User: The target is a YdhG-like domain-containing protein from the Terrabacteria group: MHVFEEYISKIGNPELKQRTQDILQWVEDTFPQLEPRIAWNQPMFTDHGTFIIGFSVAKHHISVAPEAKGINQFSADIVQAGYDHGKNLFRMKESLPVDYPLLKKIIEFNIEDKADCSTFWRK

The starting binder is a nanobody: QVQLVESGGGMVQPGGSLRLSCAASGFPFRYYHMSWVRRAPGKGPEWVSVIYAFSGRTSYADSVEGRFTISRDNAKNTLYLQMNSLKPEDTALYYCARGPGPTRLDGLYWGQGTQVTVSS

The predicted pose of the binder on its target:
């Protein structure tokens, strides 16, 4: 959590601040192989230098960025959880619970699918 | 502290079989892709096989496909390599490796190795 302290401190909405801290800590605890980092002023996790998942906090939601392939692979699950999504991210509104089983599936998929990826993004 | 300890190497005749084991400790084994890598005398490292953490999917180098089988037991923190139909060119020091995937040898954490010698 050390690398995320400054980002979290700037979150104005106290419920999203706590929720963001809880999510980032959960990722670190559940996937200790992932490297936490800040890039483009956003918290994210990488594995062997490749992007796995990122988060950003808006006024009333947390956006989750698993790359387009992650969205496409789990679009039905994302909709079932009540989240809307675009091409590259989905949004967890503060009025909805965080779906940790879905986050786990997405992260596991990206870790395996990108095991041989030598670039930051998928090509 | 991460430890990978290979065992099961030895001398066999061509066409023989060996089963390698790797005892892992000091990290949450079930979350990591695991590989076997080998180093023949006078040569650089060659990736042999990988087993992926979550799906259990496996992949093999062309030179061993159909002859070698990688497996894991997450309850025992142990990685295995069943080697059948061994050839003299399989002679090498075999390493258990923790890491991202088959083409990323520079990202692997390595054990000490176990020697496999295939000769008549």
């Amino acid at each position: 959590m050390h690398v995320f302290e400054e980002y979290i401190s700037k979150i104005g909405n106290p419920e999203l601040k706590q929720r963001t801290q809880d999510i980032l800590q959960w990722v670190e605890d559940t996937f200790p192989q992932l490297e936490p980092r800040i890039a483009w002023n956003q918290p994210m996790f990488t594995d062997h230098g490749t992007f796995i998942i990122g988060f950003s906090v808006a006024k009333h939601h947390i956006s989750v960025a698993p790359e387009a392939k992650g969205i496409n692979q789990f679009s039905a699950d994302i909709v079932q959880a009540g989240y809307d999504h675009g091409k590259n991210l989905f949004r967890m509104k503060e009025s909805l619970p965080v779906d940790y089983p879905l986050l786990k599936k997405i992260i596991e998929f990206n870790i395996e699918d990108k095991a041989d990826c030598s670039t930051f993004w998928r090509k | 502290q991460v430890q990978l300890v290979e065992s099961g190497g030895g001398m066999v005749q061509p066409g023989g079989s060996l089963r390698l084991s790797c005892a892992a400790s000091g990290f949450p084994f079930r979350y990591y892709h695991m590989s076997w890598v080998r180093r023949a005398p006078g040569k650089g490292p060659e990736w042999v096989s990988v087993i992926y953490a979550f799906s259990g999917r496996t992949s093999y180098a062309d030179s061993v496909e159909g002859r070698f089988t990688i497996s894991r037991d997450n309850a025992k923190n142990t990685l295995y390599l069943q080697m059948n139909s061994l050839k003299p060119e399989d002679t090498a020091l075999y390493y258990c490796a923790r890491g991202p995937g088959p083409t990323r040898l520079d990202g692997l954490y390595w054990g000490q190795g176990t020697q496999v010698t295939v000769s008549s």

Where does it sit?

Expert: It covers the target's helical E108, I111 and E112, the loop around A115 and D116, and a patch from T30 to Q33. Numbering is sequential along each chain, with no antibody scheme. All structures and binding effects here are computed rather than measured.

User: What happens with F to Y at position 54 and S to Y at position 55?

Expert: In the binder's CDR2, F54 rests against target F31, E108 and I111, while S55 hydrogen-bonds to target E112. The pair is expected to hurt. No reliable placement emerges to explain why, and the starting design remains the current lead.

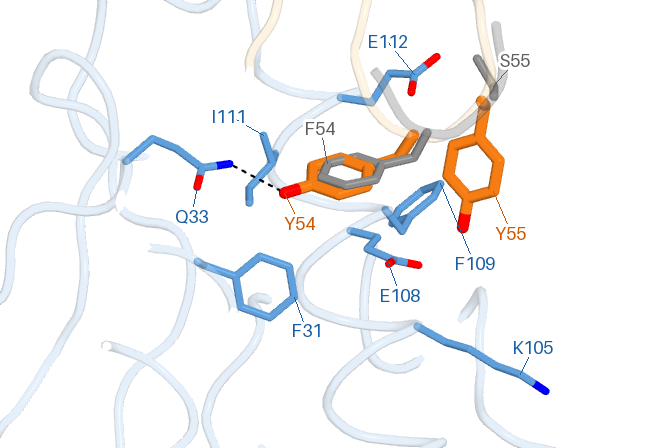
F to Y at position 54 and S to Y at position 55, with old side chains gray, new ones orange, and target residues including F31 and E112 blue. In every panel, a dashed line is a polar contact in that particular model; a bond that most other predictions lack is treated as absent in the text.

User: And H to V at position 33 with P to H at position 102?

Expert: H33 in CDR1 touches target E112, and P102 in CDR3 touches target D116. This step is computed to be unfavorable and is dropped. The complex is too uncertain to blame either mutation.

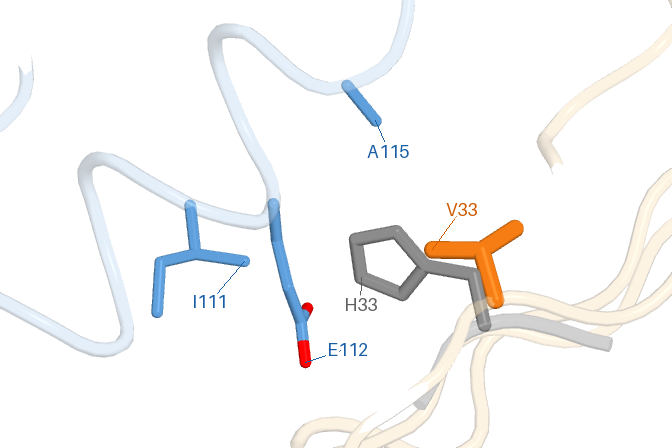
H to V at position 33, near target I111, E112 and A115.

User: What about Y to T at position 52 with P to R at position 102?

Expert: Y52 in CDR2 lies against target E112 and A115, and P102 against target D116. Together the mutations are expected to help, and both enter the current lead.

T52 hydrogen-bonds to target E112, as the backbone at binder positions 53 and 54 now does, and R102 forms a salt bridge with target D116. Binder H33 gains contact with target A115, although binder T103 and R104 lose hydrogen bonds. Smaller threonine may let CDR2 close around the glutamate while arginine complements the aspartate, but their contributions are not separated.

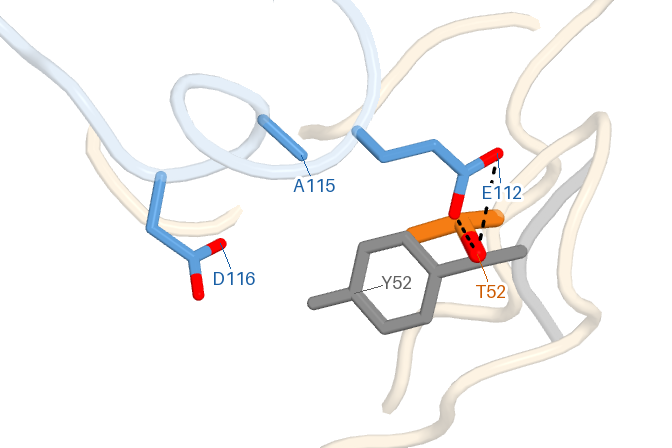
Y to T at position 52, near target E112, A115 and D116.

User: How does Y to F at position 31 fare?

Expert: Y31 in CDR1 touches target P32 and has a backbone hydrogen bond with target Q33. The predicted effect is neutral, so tyrosine stays. Phenylalanine keeps both interactions and also leans on Q33, suggesting the hydroxyl matters little.

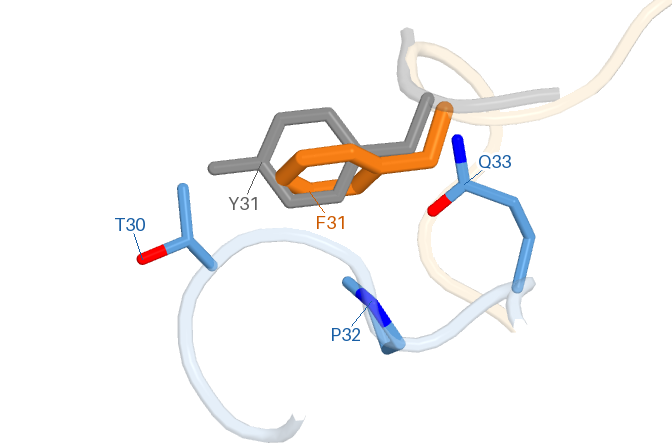
Y to F at position 31, beside target T30, P32 and Q33.

User: And Y to T at position 32?

Expert: The binder's Y32 sits against target Q33. Replacing it is expected to hurt, so it stays. Threonine only grazes Q33, and other binder residues lose contacts with target F31, P32 and E112. The large ring probably helps seat both CDR1 and CDR2.

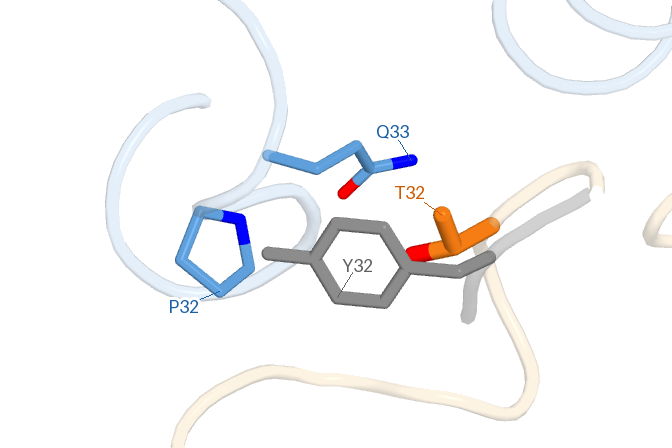
Y to T at position 32, beside target P32 and Q33.

User: What if Y to F at position 31 comes with S to R at position 55 and T to V at position 103?

Expert: Y31 meets target P32 and Q33, S55 bonds to target E112, and T103 in CDR3 touches target S118. Predicted binding is about unchanged, and the current lead stands. F31 loses target P32, R55 trades a side-chain hydrogen bond for packing against target E112, and V103 adds contact with target D116. Gains and losses may cancel.

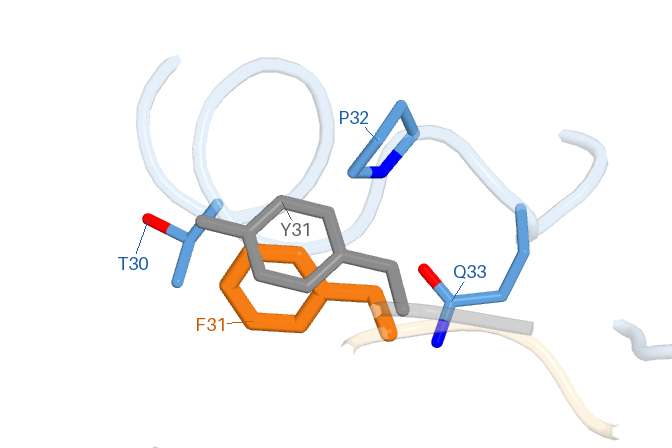
Y to F at position 31, with target T30, P32 and Q33.

User: How about F to N at position 54 with T to K at position 103?

Expert: F54 nestles among target F31, E108, I111 and E112, while T103 meets target S118. The pair is computed to be strongly unfavorable and is discarded. No dependable complex is predicted. Losing a ring from a partly hydrophobic patch is a plausible cause, though lysine may contribute.

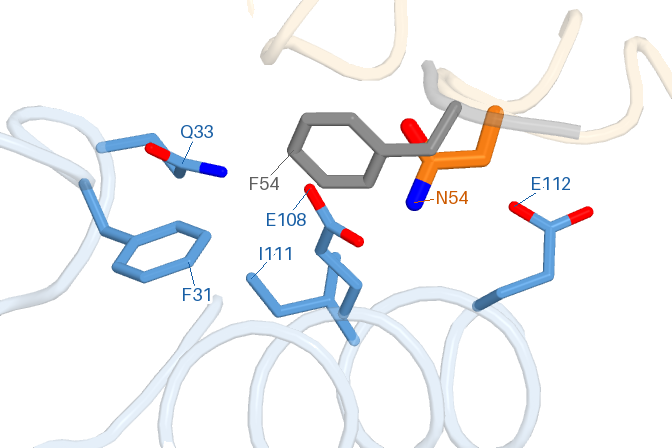
F to N at position 54, among target F31, E108, I111 and E112.

User: And R to S at position 30, T to G at position 52 and T to S at position 103?

Expert: R30 in CDR1 has no consistent target partner, T52 bonds to target E112, and T103 touches target S118. This step is expected to hurt greatly, so none is kept. The binder's placement becomes uncertain. Glycine removes a bonding hydroxyl and may loosen CDR2, but its effect is not isolated.

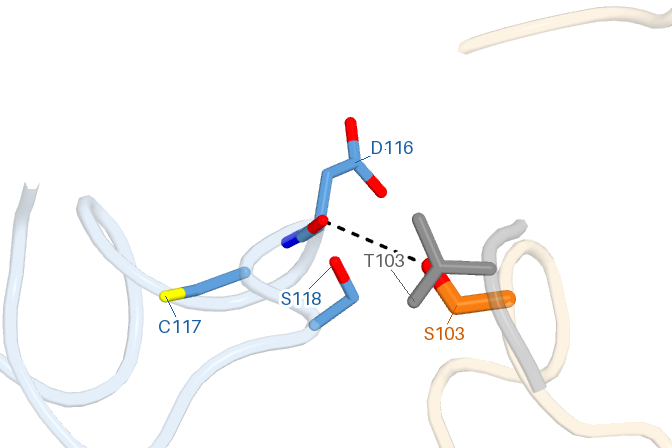
T to S at position 103, near target D116, C117 and S118.

User: What does S to K at position 55 do?

Expert: S55 makes side-chain and backbone hydrogen bonds with target E112. The mutation is computed to be neutral and is not adopted. Lysine keeps the backbone bond and lies along E112 without a salt bridge, while binder A53 loses its bond there. A positive charge alone seems to add little.

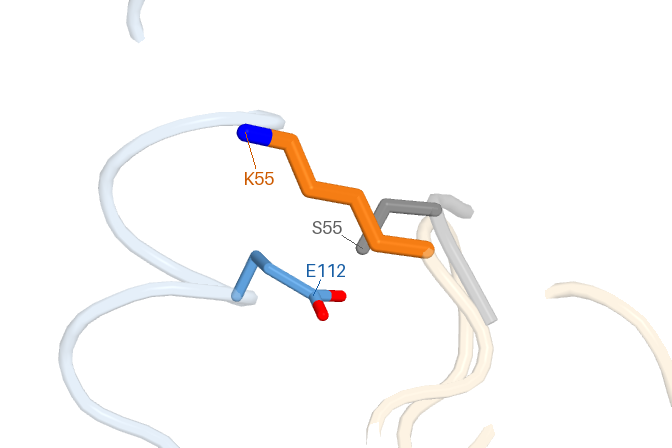
S to K at position 55, beside target E112.

User: What about A to R at position 53, P to Q at position 100 and R to Q at position 104?

Expert: The backbone of A53 bonds to target E112. In CDR3, P100 contacts target H48 and A115, and R104 brushes target H48 and G49. The combination is computed to be highly unfavorable and is set aside. With no trustworthy placement, crowding at binder position 53 or 100 is only a guess.

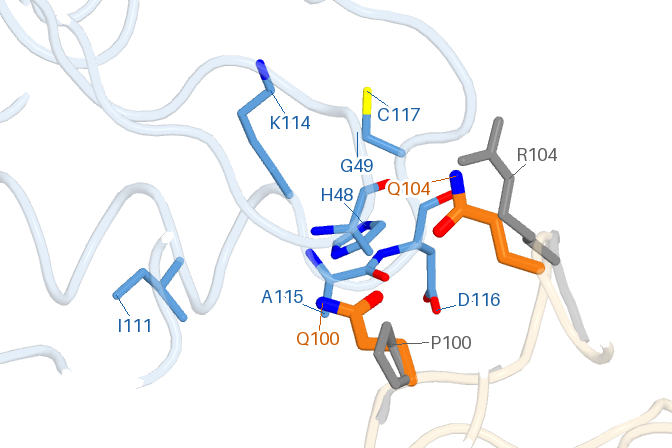
P to Q at position 100 and R to Q at position 104, overlaid on the earlier design's pose near target H48, G49 and A115.

User: And S to Y at position 55 alone?

Expert: Serine's partner is still target E112. This mutation is expected to help a great deal and joins the current lead. Tyrosine keeps the backbone bond and lies against target F109 and E112. Elsewhere, binder T103 gains contact with target D116, and binder R57 loses a bond to target E112. The ring probably covers helix surface that serine, lysine and arginine do not.

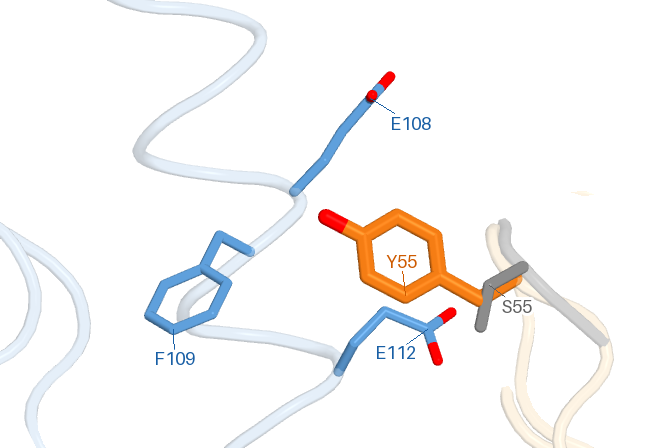
S to Y at position 55, near target E108, F109 and E112.

User: How does R to Y at position 102 compare?

Expert: In the current lead, R102 rests against target D116. The swap is computed to be unfavorable, so arginine stays. Tyrosine touches target A115 and D116, but binder T103 loses its packing with D116. A flexible, positive side chain may suit this acidic spot better.

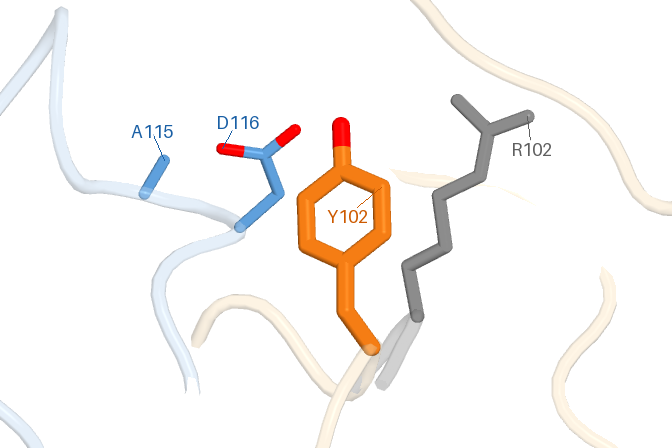
R to Y at position 102, beside target A115 and D116.

User: What of P to A at position 28, A to V at position 53 and F to Y at position 54?

Expert: P28 in CDR1 touches target P32, A53 bonds to target E112, and F54 sits among target F31, E108, I111 and E112. The set is computed to be favorable, and all are carried forward. A28 has no stable contact, V53 keeps the backbone bond, and Y54 retains the packing while adding a hydrogen bond to target Q33. That bond may contribute, though this step alone cannot assign credit.

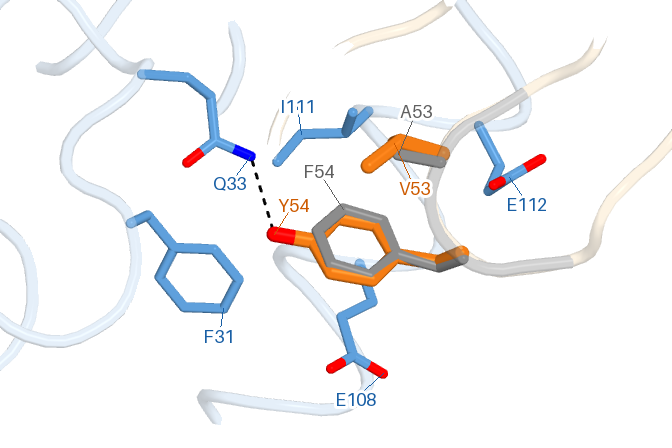
F to Y at position 54 and A to V at position 53, near target F31, Q33 and E112.

User: What happens with Y to F at position 54?

Expert: Y54 combines ring packing with that bond to target Q33. Reverting is expected to hurt, so tyrosine remains. Phenylalanine keeps the other contacts, which points to the hydroxyl as useful. Tyrosines at binder positions 54 and 55 are computed to be unfavorable together in the starting design, so their value apparently depends on the surrounding residues.

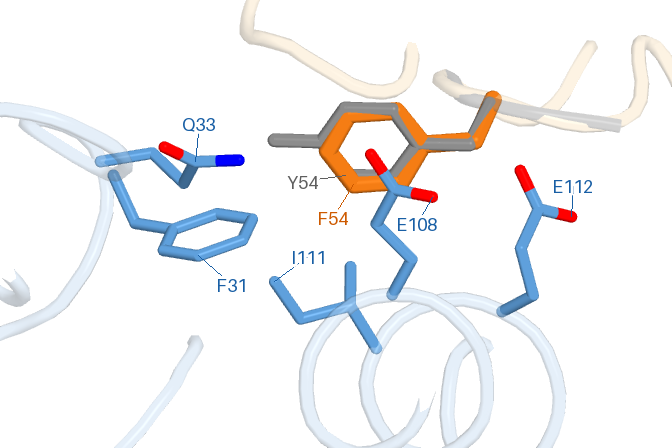
Y to F at position 54, among target F31, Q33, E108 and I111.

User: And P to A at position 100?

Expert: P100 lies against target H48 and A115. Alanine is expected to help and is kept. It retains only A115 of those partners, but binder R102 gains a backbone hydrogen bond with target D116, and binder T52 regains packing against target E112. Removing proline's constraint may let CDR3 settle more comfortably.

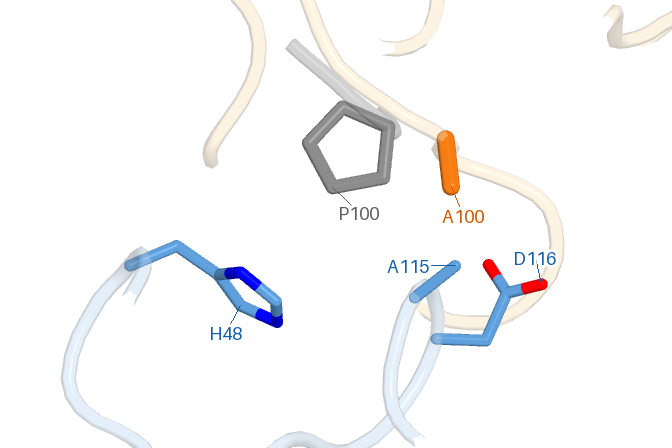
P to A at position 100, near target H48, A115 and D116.

User: Which design comes out best, and what does this target want?

Expert: The best, predicted to bind far better than the start, carries A28, T52, V53, Y54, Y55, A100 and R102: QVQLVESGGGMVQPGGSLRLSCAASGFAFRYYHMSWVRRAPGKGPEWVSVITVYYGRTSYADSVEGRFTISRDNAKNTLYLQMNSLKPEDTALYYCARGAGRTRLDGLYWGQGTQVTVSS

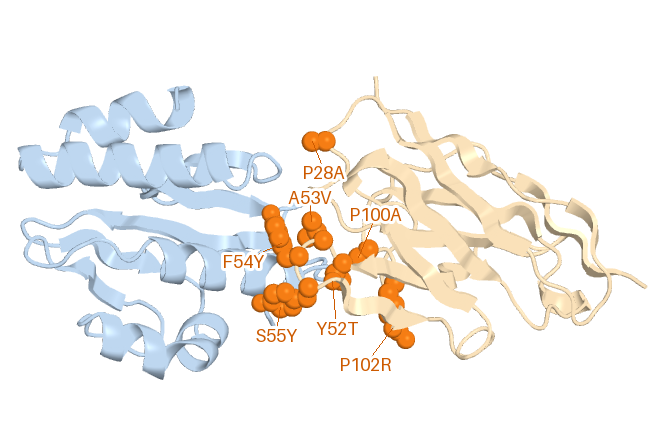
The whole final complex, with the target pale blue, the binder pale orange and side chains that differ from the start as orange spheres.

The predictions favor a CDR2 that holds target E112 through a small hydroxyl side chain at position 52 and the backbone of positions 53 to 55. In that setting, they favor tyrosine at 54, covering target F31 and I111 while bonding to Q33, and another at 55 against the helix. Beside target A115 and D116, they prefer alanine to proline at binder position 100 and arginine to tyrosine at 102. In CDR1, tyrosine or phenylalanine serves at 31, and a large ring suits 32.

They argue against shrinking binder Y32 or removing the hydroxyl of Y54. Combinations that strip the ring from position 54, put glycine at 52, or bring long polar side chains to 53 and 100 are expected to hurt most, although individual blame remains uncertain.